# An antibody Fv against a putative phage head-tail adaptor

An arginine stood on a β-strand of the target, a putative phage head-tail adaptor from Peptostreptococcaceae. The starting antibody met it with a salt bridge, aromatic packing and a hydrogen bond to its backbone. The surrounding site consisted mostly of strands, with a few loop residues.

Target sequence: MKFNKNNGEELNSGLLYFGSKKTKRDDKRQVTGNEFLPLGRLKYKVKSFKYEDFTSYFGIETRVDIKVKTYRAKNIEKSLLIKIDNDYFDIIHIDHDMSGMYMYLYLQKRSGLDD

Starting Fv: VH: QVQLVQSGAEVKKPGASVKVSCKGSGYTFIRHFMHWVRQAPGQRLEWIGEIAPANGLTKYNQKFKGRVTLTVDISASTAYMELSSLRSEDTAVYYCARLNGETTYSPLDIWGQGTLVTVSS VL: DVVMTQSPLSLPVTPGEPASISCRSSQSVVTIFGYNKLNWYLQKPGQSPQLLIYGASNRASGVPDRFSGSGSGTDFTLKISRVEAEDVGVYYCMQMLQLPLTFGQGTKVEIK

The two are predicted to dock like this:
Amino acid sequence: MKFNKNNGEELNSGLLYFGSKKTKRDDKRQVTGNEFLPLGRLKYKVKSFKYEDFTSYFGIETRVDIKVKTYRAKNIEKSLLIKIDNDYFDIIHIDHDMSGMYMYLYLQKRSGLDD
Amino acid sequence: QVQLVQSGAEVKKPGASVKVSCKGSGYTFIRHFMHWVRQAPGQRLEWIGEIAPANGLTKYNQKFKGRVTLTVDISASTAYMELSSLRSEDTAVYYCARLNGETTYSPLDIWGQGTLVTVSS
Amino acid sequence: DVVMTQSPLSLPVTPGEPASISCRSSQSVVTIFGYNKLNWYLQKPGQSPQLLIYGASNRASGVPDRFSGSGSGTDFTLKISRVEAEDVGVYYCMQMLQLPLTFGQGTKVEIK
């Protein structure tokens, strides 16, 4: 009889960045836009989610484009942005699994760094 | 011109520690992660870890976790790698390399010149 | 860990002839958006590695157009259309999709 195997799910969809939006200024300190300040990277796995899960937590008007599973990280909060490849995302919701080892990020794609 | 300049060669005894520095210039230091990679004589390149300079957040290759510490001094635009409990198999050239996060692919695009660490009894 | 396997490990070439190096990964190194996190490096004798190709097929700045990369997913190729004496050294593929970051064994290109 084998004892419990606690290897967890392999988070193999890649690495995402998490970071903050920083005001970009020229030599005369004039605002020219926004830029991304990367604060860290996390391994992630893309997860499916069902429409009823979406409407139960967020209401029908809130759009969620992608759900990702990551290892739990204390530095992640909803005010941060997520970057995957060339795309930026807002964090709509953060959910933790029962083990405390993982968390789920519900992400909405941005058109860019300007609001 | 973007440049990474590392500290000089080191000779150490088994059980000692070594701290290698890597000074970046020609770019905004906090916007690019720093990686460390080593190469033992005649061996392939081996990733050690990365550090995010803006907040000091690190990730390590599990092979080195517990023996390696990555740090930065933002005001000096310098990254450090400290390896403790040295063994003879830690004899290698240690490189720092900048992760260029401004491209979609985020490659390690600029490398330091390397620092030879020799561990001998 | 993603294992990177290069072939051949030794590649003697005559100057002016083409060279081709294969790299295979044990897992896909492509993001969900289709970006290959696969790079090629050249380490010339006594030097640090230098980036040649990123994203499987993009030449790094200053890299001559005789170098080209191709492939997707798990199988990648670096080609040198006409090998020059300055191209000698060890060529490495590297994946950057998953941690730990991993390199191939290297392919030593030398003039015969």
């Amino acid at each position: 009889m084998k004892f419990n195997k606690n290897n967890g799910e392999e988070l193999n969809s890649g690495l995402l960045y998490f970071g903050s939006k920083k005001t970009k200024r020229d030599d005369k300190r004039q605002v020219t836009g926004n830029e991304f300040l990367p604060l860290g990277r996390l391994k992630y796995k893309v997860k499916s989610f069902k429409y009823e899960d979406f409407t139960s937590y967020f209401g029908i008007e809130t759009r969620v484009d992608i759900k990702v599973k990551t290892y739990r990280a204390k530095n992640i909060e909803k005010s941060l942005l997520i970057k995957i490849d060339n795309d930026y995302f807002d964090i709509i919701h953060i959910d933790h699994d029962m083990s405390g080892m993982y968390m789920y990020l519900y992400l909405q794609k941005r058109s860019g760094l300007d609001d | 011109q973007v440049q990474l300049v590392q500290s000089g060669a080191e000779v150490k005894k088994p059980g000692a520690s070594v701290k290698v520095s890597c000074k970046g210039s020609g770019y905004t230091f906090i916007r690019h992660f720093m990686h460390w990679v080593r190469q033992a004589p005649g061996q392939r390149l081996e990733w050690i870890g990365e550090i995010a300079p803006a907040n000091g957040l690190t990730k390590y290759n599990q092979k080195f976790k517990g023996r390696v510490t990555l740090t930065v001094d933002i005001s000096a635009s310098t990254a450090y790698m400290e390896l403790s409990s040295l063994r003879s198999e830690d004899t290698a050239v240690y490189y720092c390399a900048r992760l260029n996060g401004e491209t979609t692919y985020s490659p390690l695009d600029i490398w330091g010149q390397g620092t030879l660490v020799t561990v001998s009894s | 860990d993603v294992v990177m396997t290069q072939s051949p490990l030794s590649l003697p070439v005559t100057p002016g002839e083409p060279a081709s190096i294969s790299c295979r990964s044990s897992q896909s190194v492509v993001t969900i958006f289709g970006y290959n996190k696969l790079n090629w490096y050249l380490q010339k004798p006594g030097q640090s590695p230098q980036l040649l190709i990123y994203g499987a097929s993009n030449r790094a700045s200053g890299v001559p157009d005789r170098f080209s990369g191709s492939g997707s997913g798990t199988d990648f190729t670096l080609k040198i259309s006409r090998v020059e004496a300055e191209d000698v050294g060890v060529y490495y593929c590297m994946q950057m999709l998953q941690l730990p970051l991993t390199f191939g064994q290297g392919t030593k290109v030398e003039i015969k």

All structures and outcomes here were predicted, and none was checked by experiment. Antibody residues carry H: for the heavy chain or L: for the light chain, while target residues have no prefix. Numbering is sequential along each chain.

## Step 1: H:E50L

With H:E50L in CDR-H2, predicted affinity decreased sharply from the start. The glutamate had formed a salt bridge with target Arg41, whereas the leucine variant could not be placed reliably. The arginine probably needed an acidic partner, which a hydrocarbon side chain could not supply. The starting design remained the current lead.

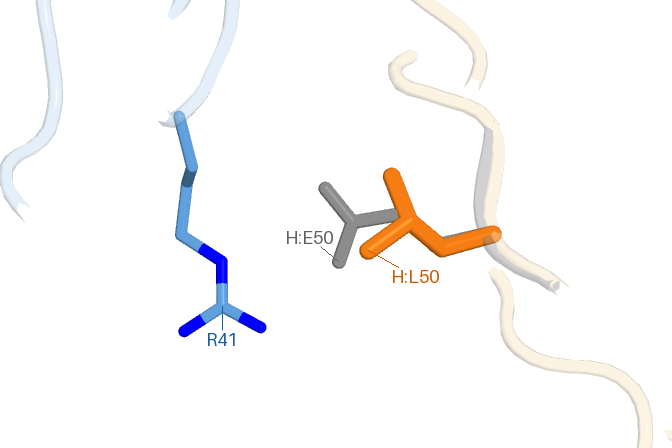
H:E50L is laid onto the earlier pose near Arg41, with the old side chain gray, the new one orange and the target blue. Dashes in these pictures mark polar contacts in a single prediction; the text counts only contacts that most of the models share.

## Step 2: L:Q98T

The CDR-L3 change L:Q98T came out ahead in the prediction and became the current lead. Glutamine had rested against Asn12, while threonine only grazed Leu11, Leu15 and Lys43. Its neighbours, however, gained backbone hydrogen bonds: L:Leu97 to the main chain of Leu15, and L:Leu99 to Lys43. A short, polar residue may have let the loop settle against the strands.

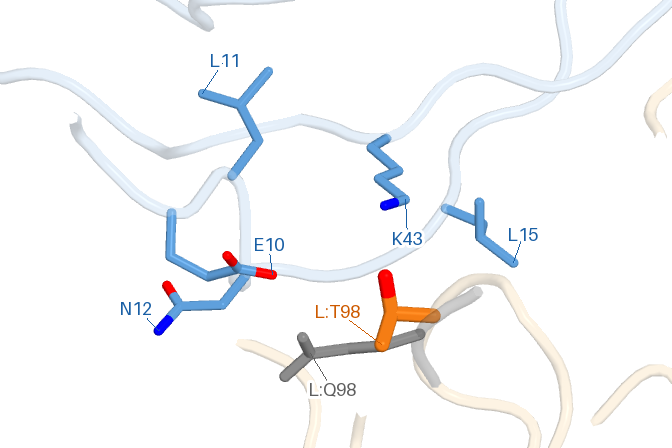
L:Q98T is shown with target Glu10, Leu11, Asn12, Leu15 and Lys43.

## Step 3: H:L57I

H:L57I, in CDR-H2, ranked far worse than the current lead and was dropped. Leucine had packed against Phe18, but isoleucine made only glancing contact with Phe18, Leu39 and Asn75. Although the residues are isomers, isoleucine branches nearer the backbone, which likely spoiled the fit against the ring.

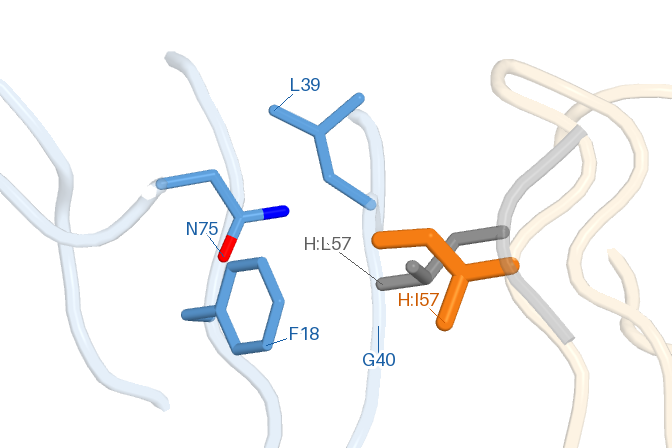
H:L57I is shown with target Phe18, Leu39, Gly40 and Asn75.

## Step 4: H:F33W

The modelled interaction got much weaker with H:F33W in CDR-H1, so phenylalanine stayed. Its ring had lain across Tyr17, Pro38, Gly40 and Arg41. Tryptophan gave no dependable binding arrangement, perhaps because its larger ring could not fit that space.

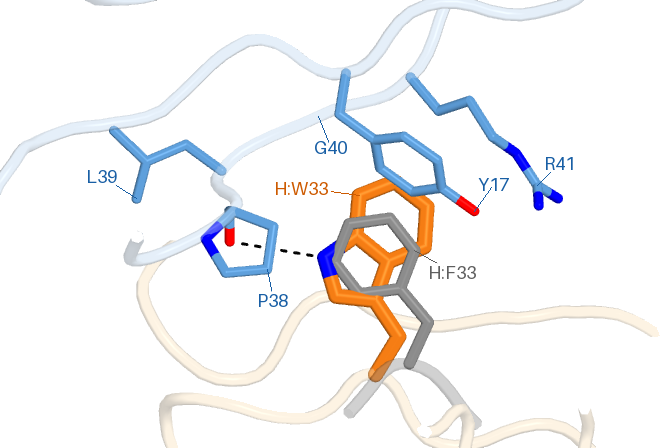
H:F33W appears among target Tyr17, Pro38, Leu39, Gly40 and Arg41.

## Step 5: H:S106D

For H:S106D in CDR-H3, the predicted effect was positive, and the change was kept. Serine had hydrogen-bonded to Tyr17. Aspartate preserved that bond and also packed against the tyrosine. A carboxylate is a good acceptor for a phenolic hydroxyl, so the larger side chain plausibly added contact while still satisfying the polar group.

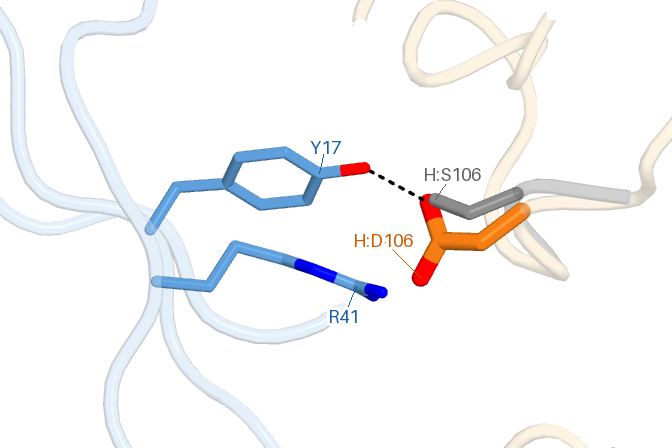
H:S106D is shown beside target Tyr17 and Arg41.

## Step 6: H:R31L and H:F33H

Together, H:R31L and H:F33H in CDR-H1 came out far behind in the prediction and were discarded. Arginine had packed against Glu35 and formed a salt bridge with it, while phenylalanine had covered Tyr17, Pro38, Gly40 and Arg41. The variant had no trustworthy pose. The lost charge, the smaller and more polar ring, or both could have been responsible.

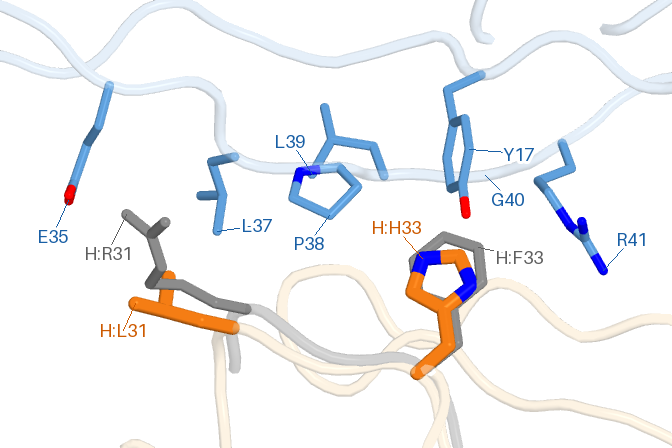
H:R31L and H:F33H are laid onto the earlier pose near target Tyr17, Glu35, Pro38, Gly40 and Arg41.

## Step 7: L:T98V

Predicted affinity decreased with L:T98V in CDR-L3, and threonine was retained. Valine traded threonine's faint contacts with Leu11, Leu15 and Lys43 for packing against Asn12, and the backbone of L:Leu99 lost its hydrogen bond to Lys43. Valine resembles threonine in shape, so the hydroxyl seemed to favor a loop position that neither valine nor glutamine supported.

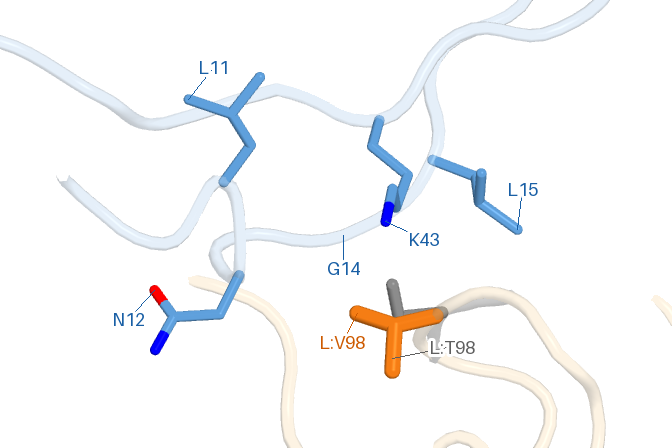
L:T98V is shown with target Leu11, Asn12, Gly14, Leu15 and Lys43.

## Step 8: H:A52D

H:A52D in CDR-H2 had a strongly negative predicted effect and was not kept. Alanine had just brushed Leu39 and Gly40, and with aspartate the complex could not be modelled with confidence. There was probably too little room, or too little water, for a charged group so near the strand.

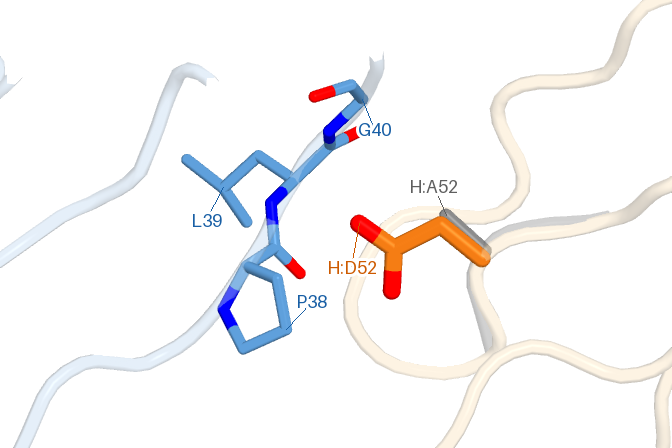
H:A52D is laid onto the earlier pose beside target Pro38, Leu39 and Gly40.

## Step 9: H:T104L

The CDR-H3 variant H:T104L ranked far worse, leaving the current lead in place. Threonine had leaned on Asp85 and Asn86 and hydrogen-bonded to the latter. Leucine yielded no reliable pose, suggesting that this polar loop of the target could not accommodate a bulky hydrophobic neighbour here.

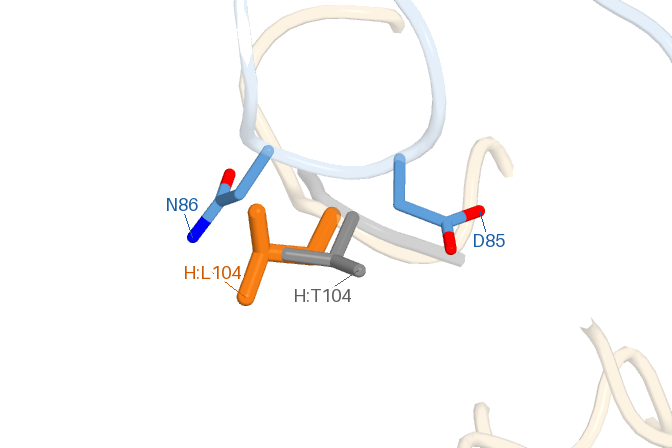
H:T104L is laid onto the earlier pose next to target Asp85 and Asn86.

## Step 10: H:N55Y

After H:N55Y in CDR-H2, predicted affinity was about the same, and asparagine stayed. It had packed against Leu39 and hydrogen-bonded to that residue's backbone. Tyrosine kept only the packing, and H:Leu99 lost its contact with Tyr17. The broad aromatic surface may have offset these losses, though the contacts did not establish this.

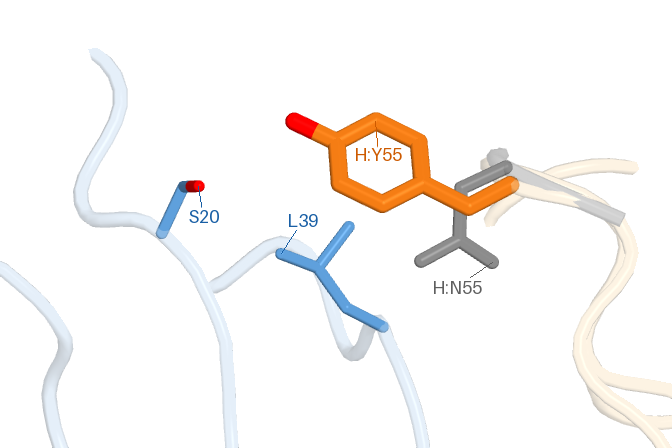
H:N55Y is shown with target Ser20 and Leu39.

## Step 11: H:L57V and H:K59R

Combining H:L57V and H:K59R in CDR-H2 made the modelled interaction weaker, so neither was carried forward. Valine gave up leucine's packing against Phe18 and merely skimmed Leu39 and Asn75. Arginine hydrogen-bonded to the backbone of Arg41, where the current lead's lysine only grazed Arg41 and Leu42. As in step 3, a β-branched residue seemed a poor match for Phe18, but these changes were not tested separately.

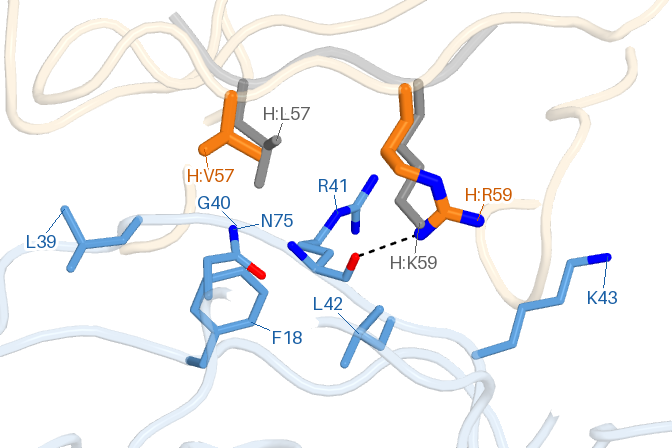
H:L57V and H:K59R appear with target Phe18, Leu39, Arg41, Leu42 and Asn75.

## Step 12: H:D106L

H:D106L in CDR-H3 decreased predicted affinity greatly and was dropped. Leucine still packed against Tyr17 but could not reproduce aspartate's hydrogen bond. H:Leu99 also lost its packing there, although H:Lys59 regained a hydrogen bond to the Arg41 backbone. Serine and aspartate had both bonded to Tyr17, which suggested that packing alone was insufficient at this position.

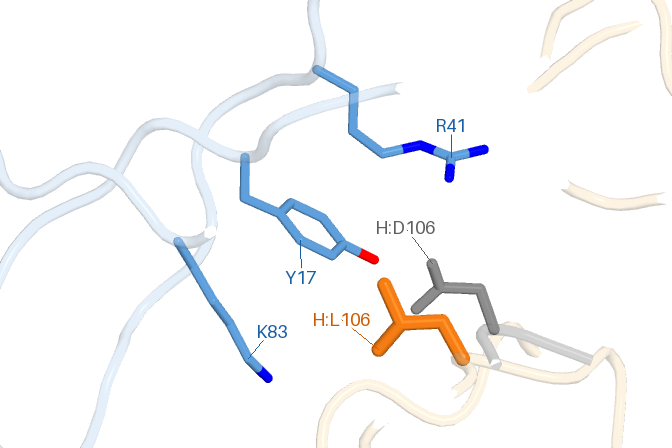
H:D106L is shown with target Tyr17, Arg41 and Lys83.

## Step 13: L:F33P

With L:F33P in CDR-L1, the design came out far behind in the prediction and was set aside. Phenylalanine had rested on Ile84 and Asp85, while the proline variant found no convincing placement. Proline both removed the aromatic surface and constrained the backbone, and either might have disrupted the fit.

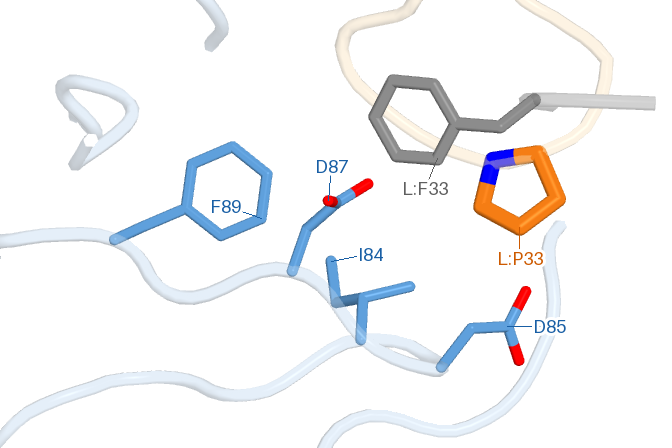
L:F33P appears beside target Ile84, Asp85, Asp87 and Phe89.

## Step 14: H:L99Y and L:Y35F

The predicted effect of H:L99Y in CDR-H3 with L:Y35F in CDR-L1 was strongly negative, and both were rejected. Where H:Leu99 had packed against Tyr17, tyrosine packed against and hydrogen-bonded to both Tyr17 and Arg41. However, H:Asp106 lost its own bond and packing with Tyr17. L:Phe35 lay against Asp85 as L:Tyr35 had. The new tyrosine may have displaced a more useful partner, though a cost from the missing light-chain hydroxyl could not be excluded.

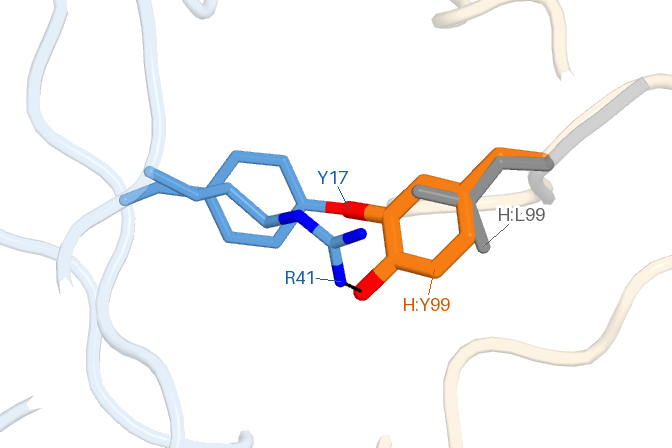
H:L99Y is shown with target Tyr17 and Arg41.

## Step 15: H:T104G

Predicted affinity increased with H:T104G in CDR-H3, which became the current lead. Glycine scarcely touched Asp85 and Asn86, giving up threonine's packing and its hydrogen bond to Asn86. In exchange, H:Asp106 gained a salt bridge with Arg41, L:Phe33 reached Ile66, and L:Tyr35 packed against Asn86. Glycine thus outranked threonine, which outranked leucine. Less bulk or more flexibility probably allowed nearby residues to engage.

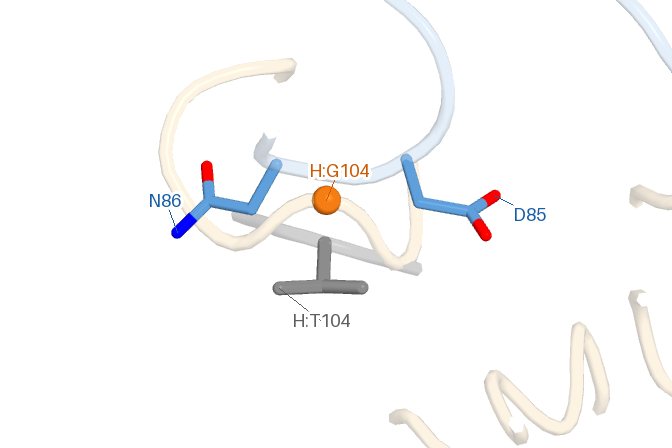
H:T104G is shown next to target Asp85 and Asn86.

## Step 16: L:T31S and L:M96S

L:T31S in CDR-L1 and L:M96S in CDR-L3 together made the modelled interaction stronger, and both were kept. L:Ser31 retained threonine's hydrogen bond to Asp85 without the packing, while L:Ser96, like methionine, only brushed Leu15. Elsewhere, H:Phe33 gained contact with Leu39, the H:Thr103 backbone hydrogen-bonded to Asn86, and L:Phe33 lost Ile66. Smaller side chains may have let the Fv shift, but neither change could be credited alone.

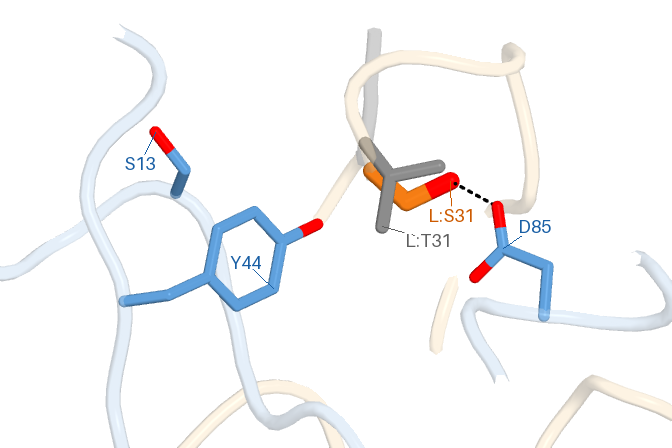
L:T31S appears with target Ser13, Tyr44 and Asp85.

## Step 17: H:G101N

H:G101N in CDR-H3 ranked about level with the current lead and was not adopted. Asparagine kept glycine's backbone hydrogen bond to Lys83 and added packing against Tyr17. That bond required no particular side chain, and the extra contact apparently brought little net benefit.

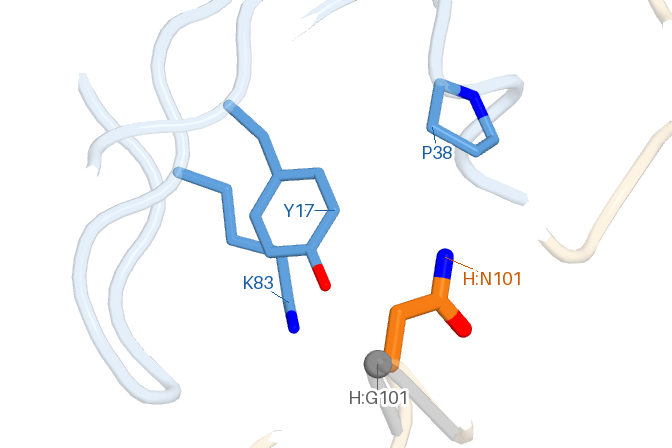
H:G101N is shown with target Tyr17, Pro38 and Lys83.

## The best design

The design from step 16 was the best overall and ranked far better than the start. It carried H:T104G, H:S106D, L:T31S, L:M96S and L:Q98T, and its interface was predicted with confidence.

Final Fv: VH: QVQLVQSGAEVKKPGASVKVSCKGSGYTFIRHFMHWVRQAPGQRLEWIGEIAPANGLTKYNQKFKGRVTLTVDISASTAYMELSSLRSEDTAVYYCARLNGETGYDPLDIWGQGTLVTVSS VL: DVVMTQSPLSLPVTPGEPASISCRSSQSVVSIFGYNKLNWYLQKPGQSPQLLIYGASNRASGVPDRFSGSGSGTDFTLKISRVEAEDVGVYYCMQSLTLPLTFGQGTKVEIK

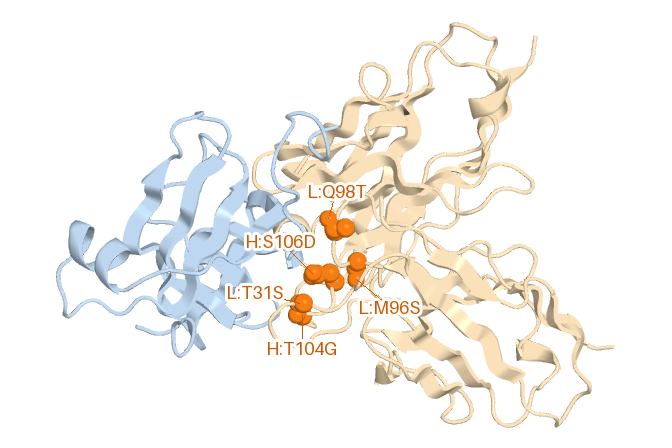
The whole final complex shows the target in pale blue, the binder in pale orange and the side chains that differ from the start as orange spheres.

## What this target wanted from a binder

Around target Arg41 and Tyr17, the predictions favored acidic side chains: H:Glu50 paired with the arginine, and H:Asp106 engaged both residues. They also favored specific hydrophobic shapes, with H:Phe33 across Tyr17 and the strand from Pro38 to Arg41, H:Leu57 against Phe18, and L:Phe33 against Ile84 and Asp85. H:Arg31 paired with Glu35, H:Leu99 lay against Tyr17, and L:Ser31 and L:Lys37 gave Asp85 polar partners, although none of these was tested alone.

Other positions were best filled by compact residues that touched little themselves. With H:Gly104 and the polar L:Thr98, neighbouring residues made additional contacts.

The predictions disfavored leucine in place of either acid, a larger ring at H:33, a negative charge at H:52, β-branching at H:57, hydrophobic bulk at H:104, proline at L:33 and valine at L:98.